User: The target is the S4 RNA-binding domain of tyrosine--tRNA ligase from Parabacteroides distasonis: IKAVDLCTEKAAIFPSKGEMRKLVQSGGVSFNKEKLAEVDTVIDCSSLLDDKYLLVQRGKKNYYLLIA

The starting design is a 90-residue minibinder: SHTLTHKFSKKDLKAFLRVNQRTLREQGSKMSKSVRRFVKRLIREAKKKVKNGETTITIKNMDSSQLTIMLAQIDAAENGDEGIEVISLV

How does it sit?

Model: The structures and binding effects here, however plausible, are computed and not measured. The binder's third strand pairs with the target backbone at Tyr63, Leu65 and Ile67. Its third helix lies across target Leu49, Tyr53, Leu55 and Tyr63. Each candidate is compared with the parent sequence, the best design so far.

User: Binder Ser65, in that helix, touches target Tyr53 and hydrogen-bonds to Asp50. If we mutate serine 65 to threonine, should we expect improvement?

Model: No, expect no meaningful change. Threonine keeps both partners, though a backbone hydrogen bond to target Asp50 goes. One small hydroxyl side chain probably stands in for the other.

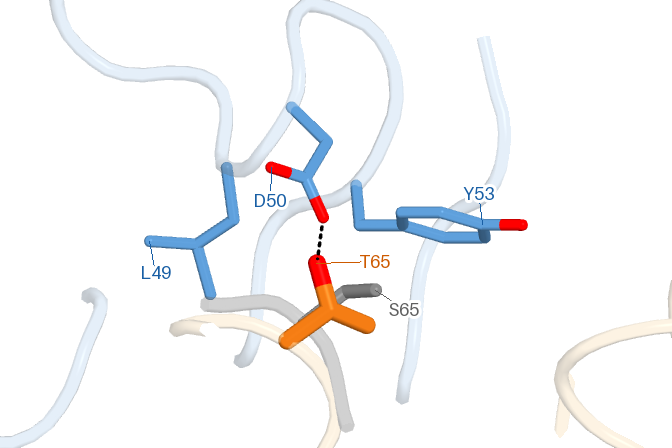
Serine 65 to threonine near target Leu49, Asp50 and Tyr53, with the old side chain gray, the new orange and target residues blue. The close-ups each come from a single predicted structure, whose polar contacts are dashed; the text counts only contacts that most of the models share.

User: Ala76, further along the binder helix, has no steady target contact. Is the binder improved by alanine 76 to leucine?

Model: It appears not; predicted binding is about the same. Leucine reaches target Lys61 and Tyr63, but contacts lost at target Asp50 may offset that.

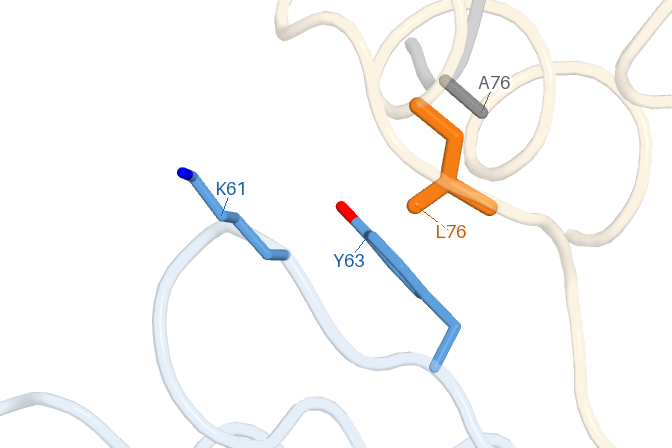
Alanine 76 to leucine, with target Lys61 and Tyr63.

User: Binder Ile69 touches target Leu65, Ala72 meets target Leu55 and Tyr63, and loop residue Leu89 rests against a target patch including Leu6, Lys10 and Leu66. Tighter, looser or the same with isoleucine 69 to tyrosine, alanine 72 to leucine and leucine 89 to isoleucine?

Model: Looser, by prediction. The binder cannot be placed reliably, so contacts offer no explanation, and no single mutation can be blamed.

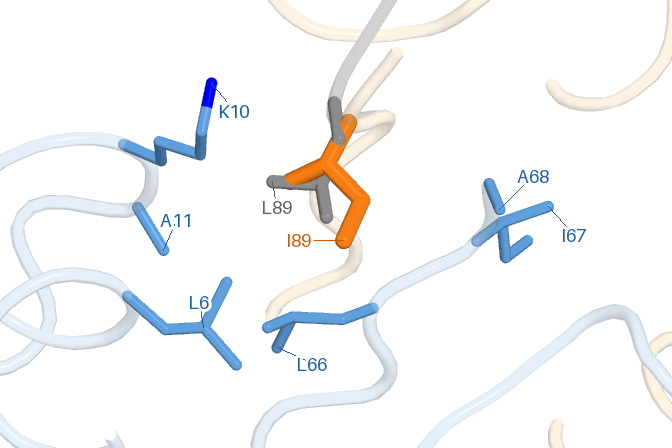
Leucine 89 to isoleucine, with target residues including Leu6, Lys10 and Leu66.

User: Ile87, on the binder's pairing strand, nestles among target Ala11, Ile13, Tyr64 and Leu66. How does binding shift, if at all, with isoleucine 87 to alanine?

Model: It is predicted to shift downward. The pose is uncertain, but alanine is plausibly too small to fill that hydrophobic patch.

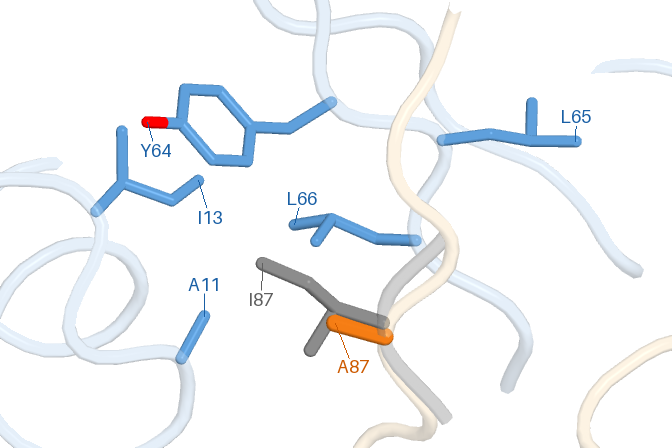
Isoleucine 87 to alanine, with target Ala11, Ile13, Tyr64, Leu65 and Leu66.

User: Binder loop residue Asp81 touches target Lys61, and strand residue Ser88 grazes target Ile67. Does combining aspartate 81 to glycine, serine 88 to histidine and serine 65 to threonine enhance affinity?

Model: Yes, predicted affinity is greatly enhanced, and this candidate becomes the parent sequence. His88 settles against target Ile67, Gly81 hardly reaches target Lys61, and Thr65 behaves as before. Threonine alone changes little, so added strand packing or a freer loop may matter, but neither is isolated.

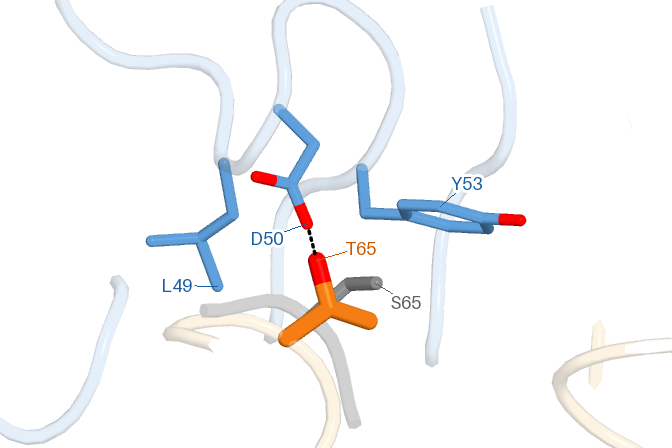
Serine 65 to threonine, with target Leu49, Asp50 and Tyr53.

User: In the binder helix, Ile69 now grazes target Leu65 and Asn79 touches target Lys60. Strand residue Glu85 lies against target Tyr64. Is binding gained or reduced with isoleucine 69 to leucine, asparagine 79 to tyrosine and glutamate 85 to tyrosine?

Model: Neither; modelled binding is essentially unchanged. Leu69 meets target Leu65 more fully, while the tyrosines keep the existing partners, suggesting their rings add little.

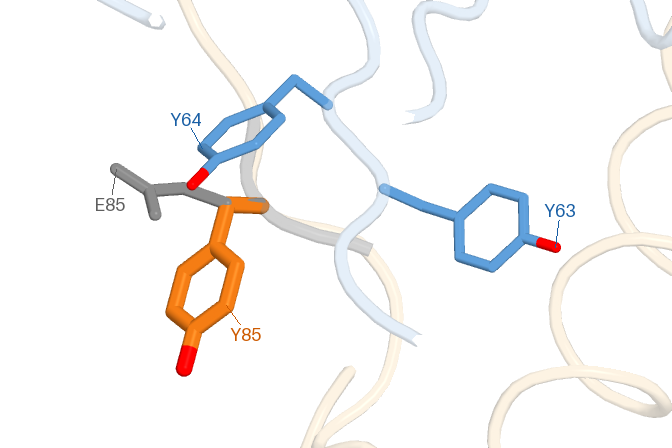
Glutamate 85 to tyrosine, with target Tyr63 and Tyr64.

User: Binder Ala72 faces target Leu55 and Tyr63. Should we expect improvement from alanine 72 to glutamine?

Model: No, expect a steep decline. Glutamine touches the same residues, so the contacts alone don't explain it. A long polar side chain probably fits poorly where the helix lies close against a hydrophobic surface.

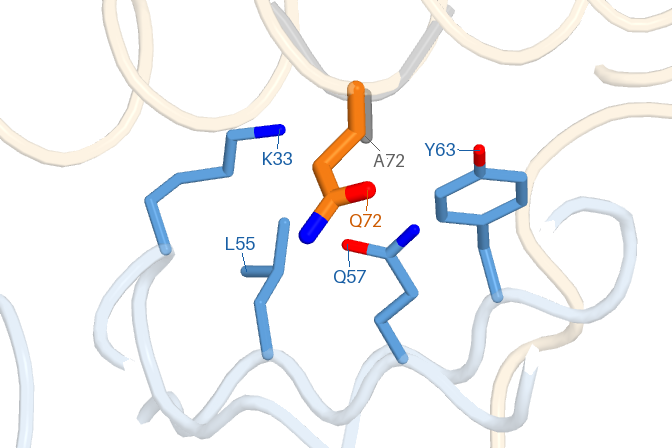
Alanine 72 to glutamine, with target Lys33, Leu55, Gln57 and Tyr63.

User: Val35, in the binder's second helix, leans on target Tyr53. Is the binder improved by valine 35 to isoleucine?

Model: It appears not; predicted binding holds steady. Isoleucine meets the same ring, and its extra carbon seems to find nothing new.

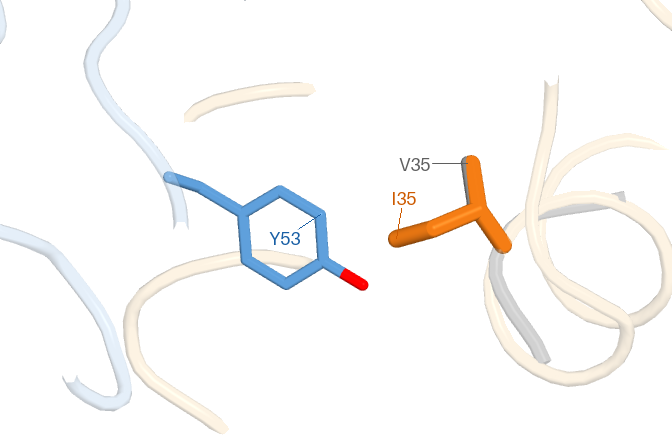
Valine 35 to isoleucine, with target Tyr53.

User: Binder loop residue Ser32 hydrogen-bonds to target Tyr53. What is the verdict on serine 32 to proline: tighter, looser or the same?

Model: Tighter, by prediction, making this the parent sequence. Proline trades the hydrogen bond for packing against target Tyr53 and Ile67. Its nonpolar ring likely suits that surface and may also steady the loop.

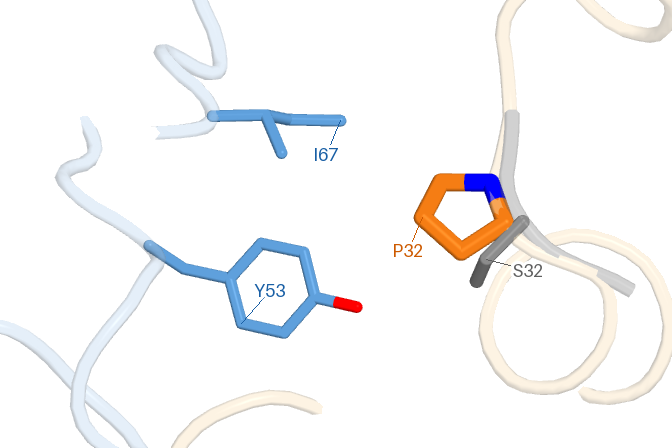
Serine 32 to proline, with target Tyr53 and Ile67.

User: Binder Thr65 hydrogen-bonds to target Asp50 and touches Tyr53. How does binding shift, if at all, with threonine 65 to phenylalanine?

Model: Computed binding shifts downward. The ring reaches target Leu49, Tyr53 and Leu65, but the hydrogen bond disappears and binder Ala72 loses target Leu55. Besides removing the hydroxyl, the mutation may nudge the helix out of place.

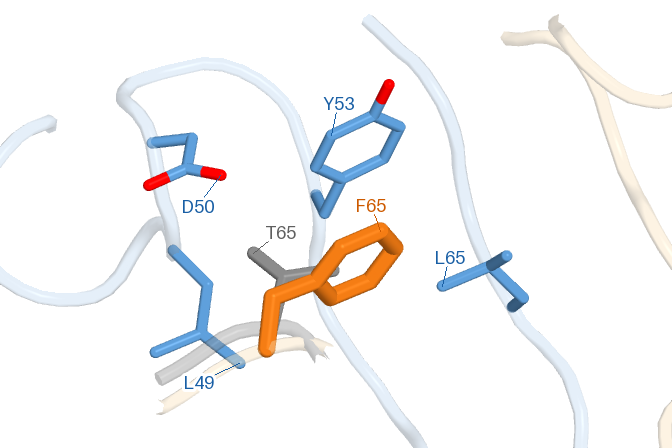
Threonine 65 to phenylalanine, with target Leu49, Asp50, Tyr53 and Leu65.

User: Binder Glu85 pairs with the backbone of target Tyr63 and Leu65 while touching Tyr64. Does glutamate 85 to glycine enhance affinity over the parent sequence?

Model: No, predicted affinity is diminished. The backbone bonds survive, but contact with target Tyr64 is gone. Glycine's flexibility probably also weakens the strand.

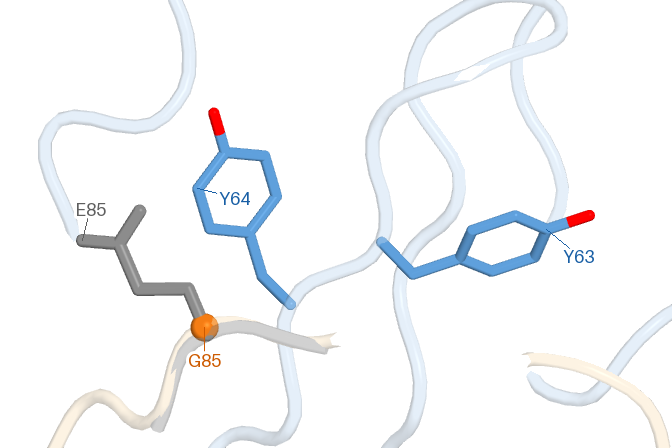
Glutamate 85 to glycine, with target Tyr63 and Tyr64.

User: At that same position, is binding gained or reduced with glutamate 85 to proline?

Model: Sharply reduced, in the prediction. Proline touches target Tyr64 and keeps the bond to Leu65, but loses the one to Tyr63. It has no amide hydrogen to donate, so broken strand pairing is the likely cause.

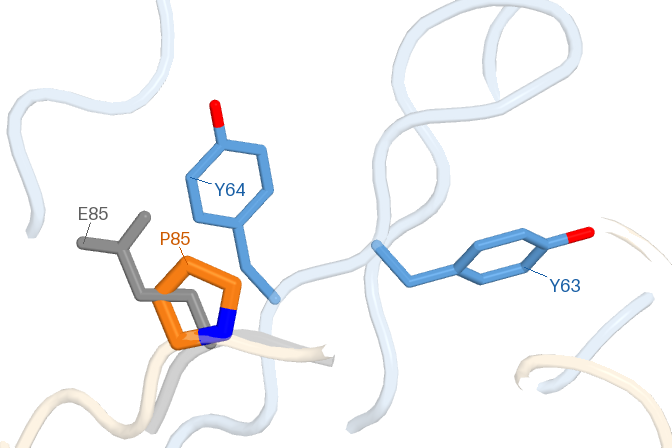
Glutamate 85 to proline, with target Tyr63 and Tyr64.

User: Binder Ile87 currently contacts target Ala11, Tyr64 and Leu66. If we introduce isoleucine 87 to threonine, should we expect improvement?

Model: No, expect a decline. Backbone pairing holds, but of those packing partners only target Leu66 remains. As with alanine, the position seems to need more hydrophobic bulk.

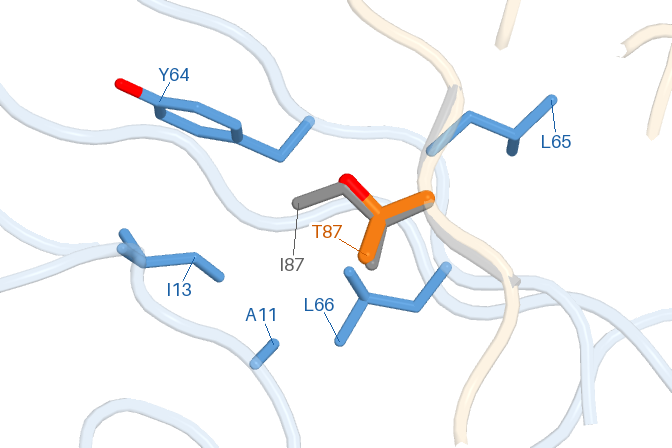
Isoleucine 87 to threonine, with target Ala11, Ile13, Tyr64, Leu65 and Leu66.

User: Binder Pro32 touches target Tyr53 and Ile67, Ala72 meets target Leu55 and Tyr63, and loop residue Glu82 brushes target Lys61. Is the binder improved by proline 32 to valine, alanine 72 to glutamate and glutamate 82 to serine?

Model: It appears not; predicted binding worsens. Val32 loses target Ile67, while the other two keep their neighbours. That loss or a charge against target Leu55 could be responsible, but this candidate cannot separate the mutations.

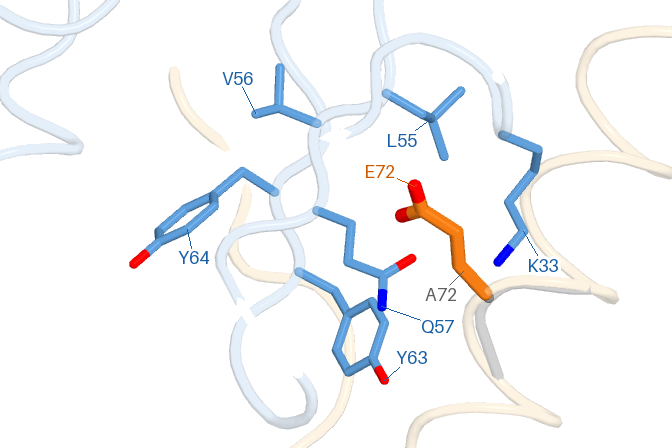
Alanine 72 to glutamate, with target residues including Lys33, Leu55 and Tyr63.

User: Binder Asn79 rests against target Lys60. Tighter, looser or the same with asparagine 79 to lysine?

Model: About the same, as modelled. Lysine keeps that contact, and the two flexible side chains can presumably hold their like charges apart.

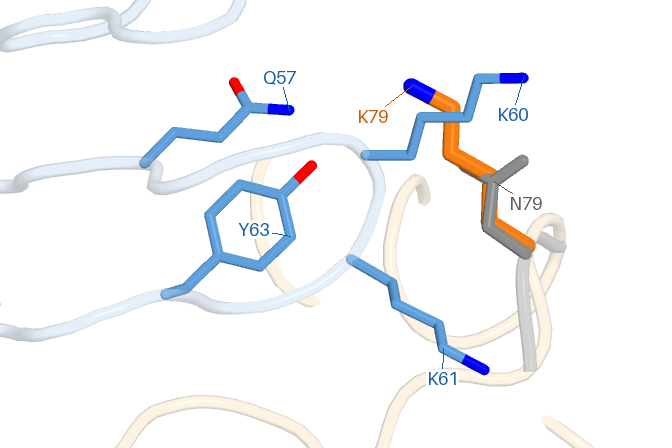
Asparagine 79 to lysine, with target Gln57, Lys60, Lys61 and Tyr63.

User: Binder Ala76 now just brushes target Tyr63. How does binding shift, if at all, with alanine 76 to leucine in this parent sequence?

Model: It is predicted to shift upward, and the mutation is kept. Leucine lies against target Lys61 and Tyr63, binder Thr68 gains target Asn32, and binder Asp75 hydrogen-bonds to target Gln57, though binder Leu89 loses its packing against target Ile67. The same mutation makes little difference in the starting design, so the intervening changes may let the helix seat better around it.

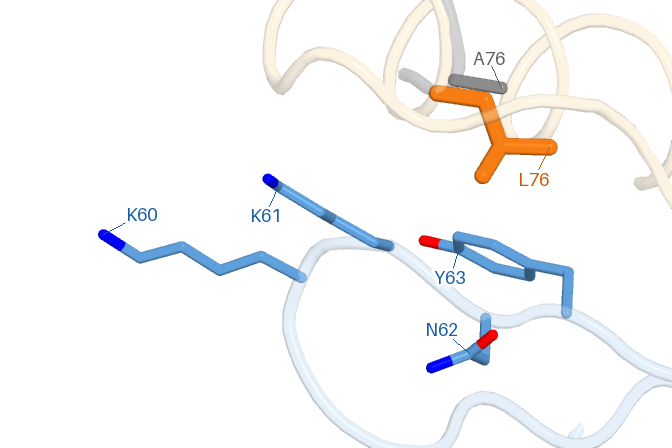
Alanine 76 to leucine, with target Lys60, Lys61, Asn62 and Tyr63.

User: Which candidate is best overall?

Model: That last one, predicted to bind far better than the start. It carries serine 32 to proline, serine 65 to threonine, alanine 76 to leucine, aspartate 81 to glycine and serine 88 to histidine: SHTLTHKFSKKDLKAFLRVNQRTLREQGSKMPKSVRRFVKRLIREAKKKVKNGETTITIKNMDSTQLTIMLAQIDLAENGGEGIEVIHLV

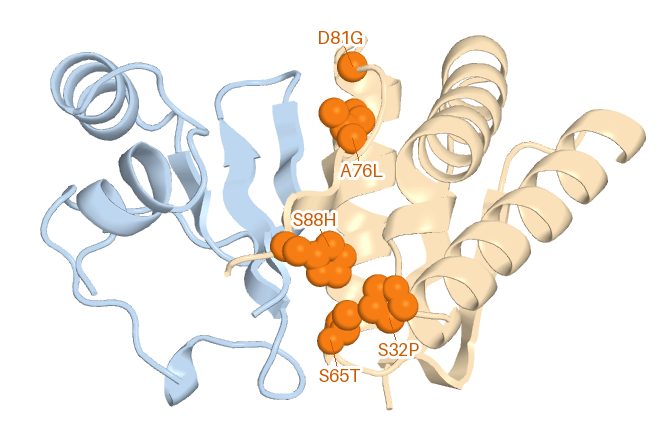
The final complex, with the target pale blue, the binder pale orange and side chains that differ from the start as orange spheres.

User: What does this target want from a binder?

Model: The predictions favor an unbroken strand paired with target Tyr63, Leu65 and Ile67. Binder position 85 needs a backbone amide hydrogen and a side chain reaching target Tyr64, so avoid glycine and proline. Position 87 prefers hydrophobic isoleucine to alanine or threonine, with Leu89 covering the neighbouring patch.

Along the binder helix, they favor a small hydroxyl side chain at 65 for target Asp50, alanine at 72 and, alongside the other retained mutations, leucine at 76, while Asp75 forms a salt bridge with target Lys33. In the binder loop, proline at 32 suits target Tyr53 and Ile67. Avoid a bulky ring at binder position 65 and a long polar side chain at 72.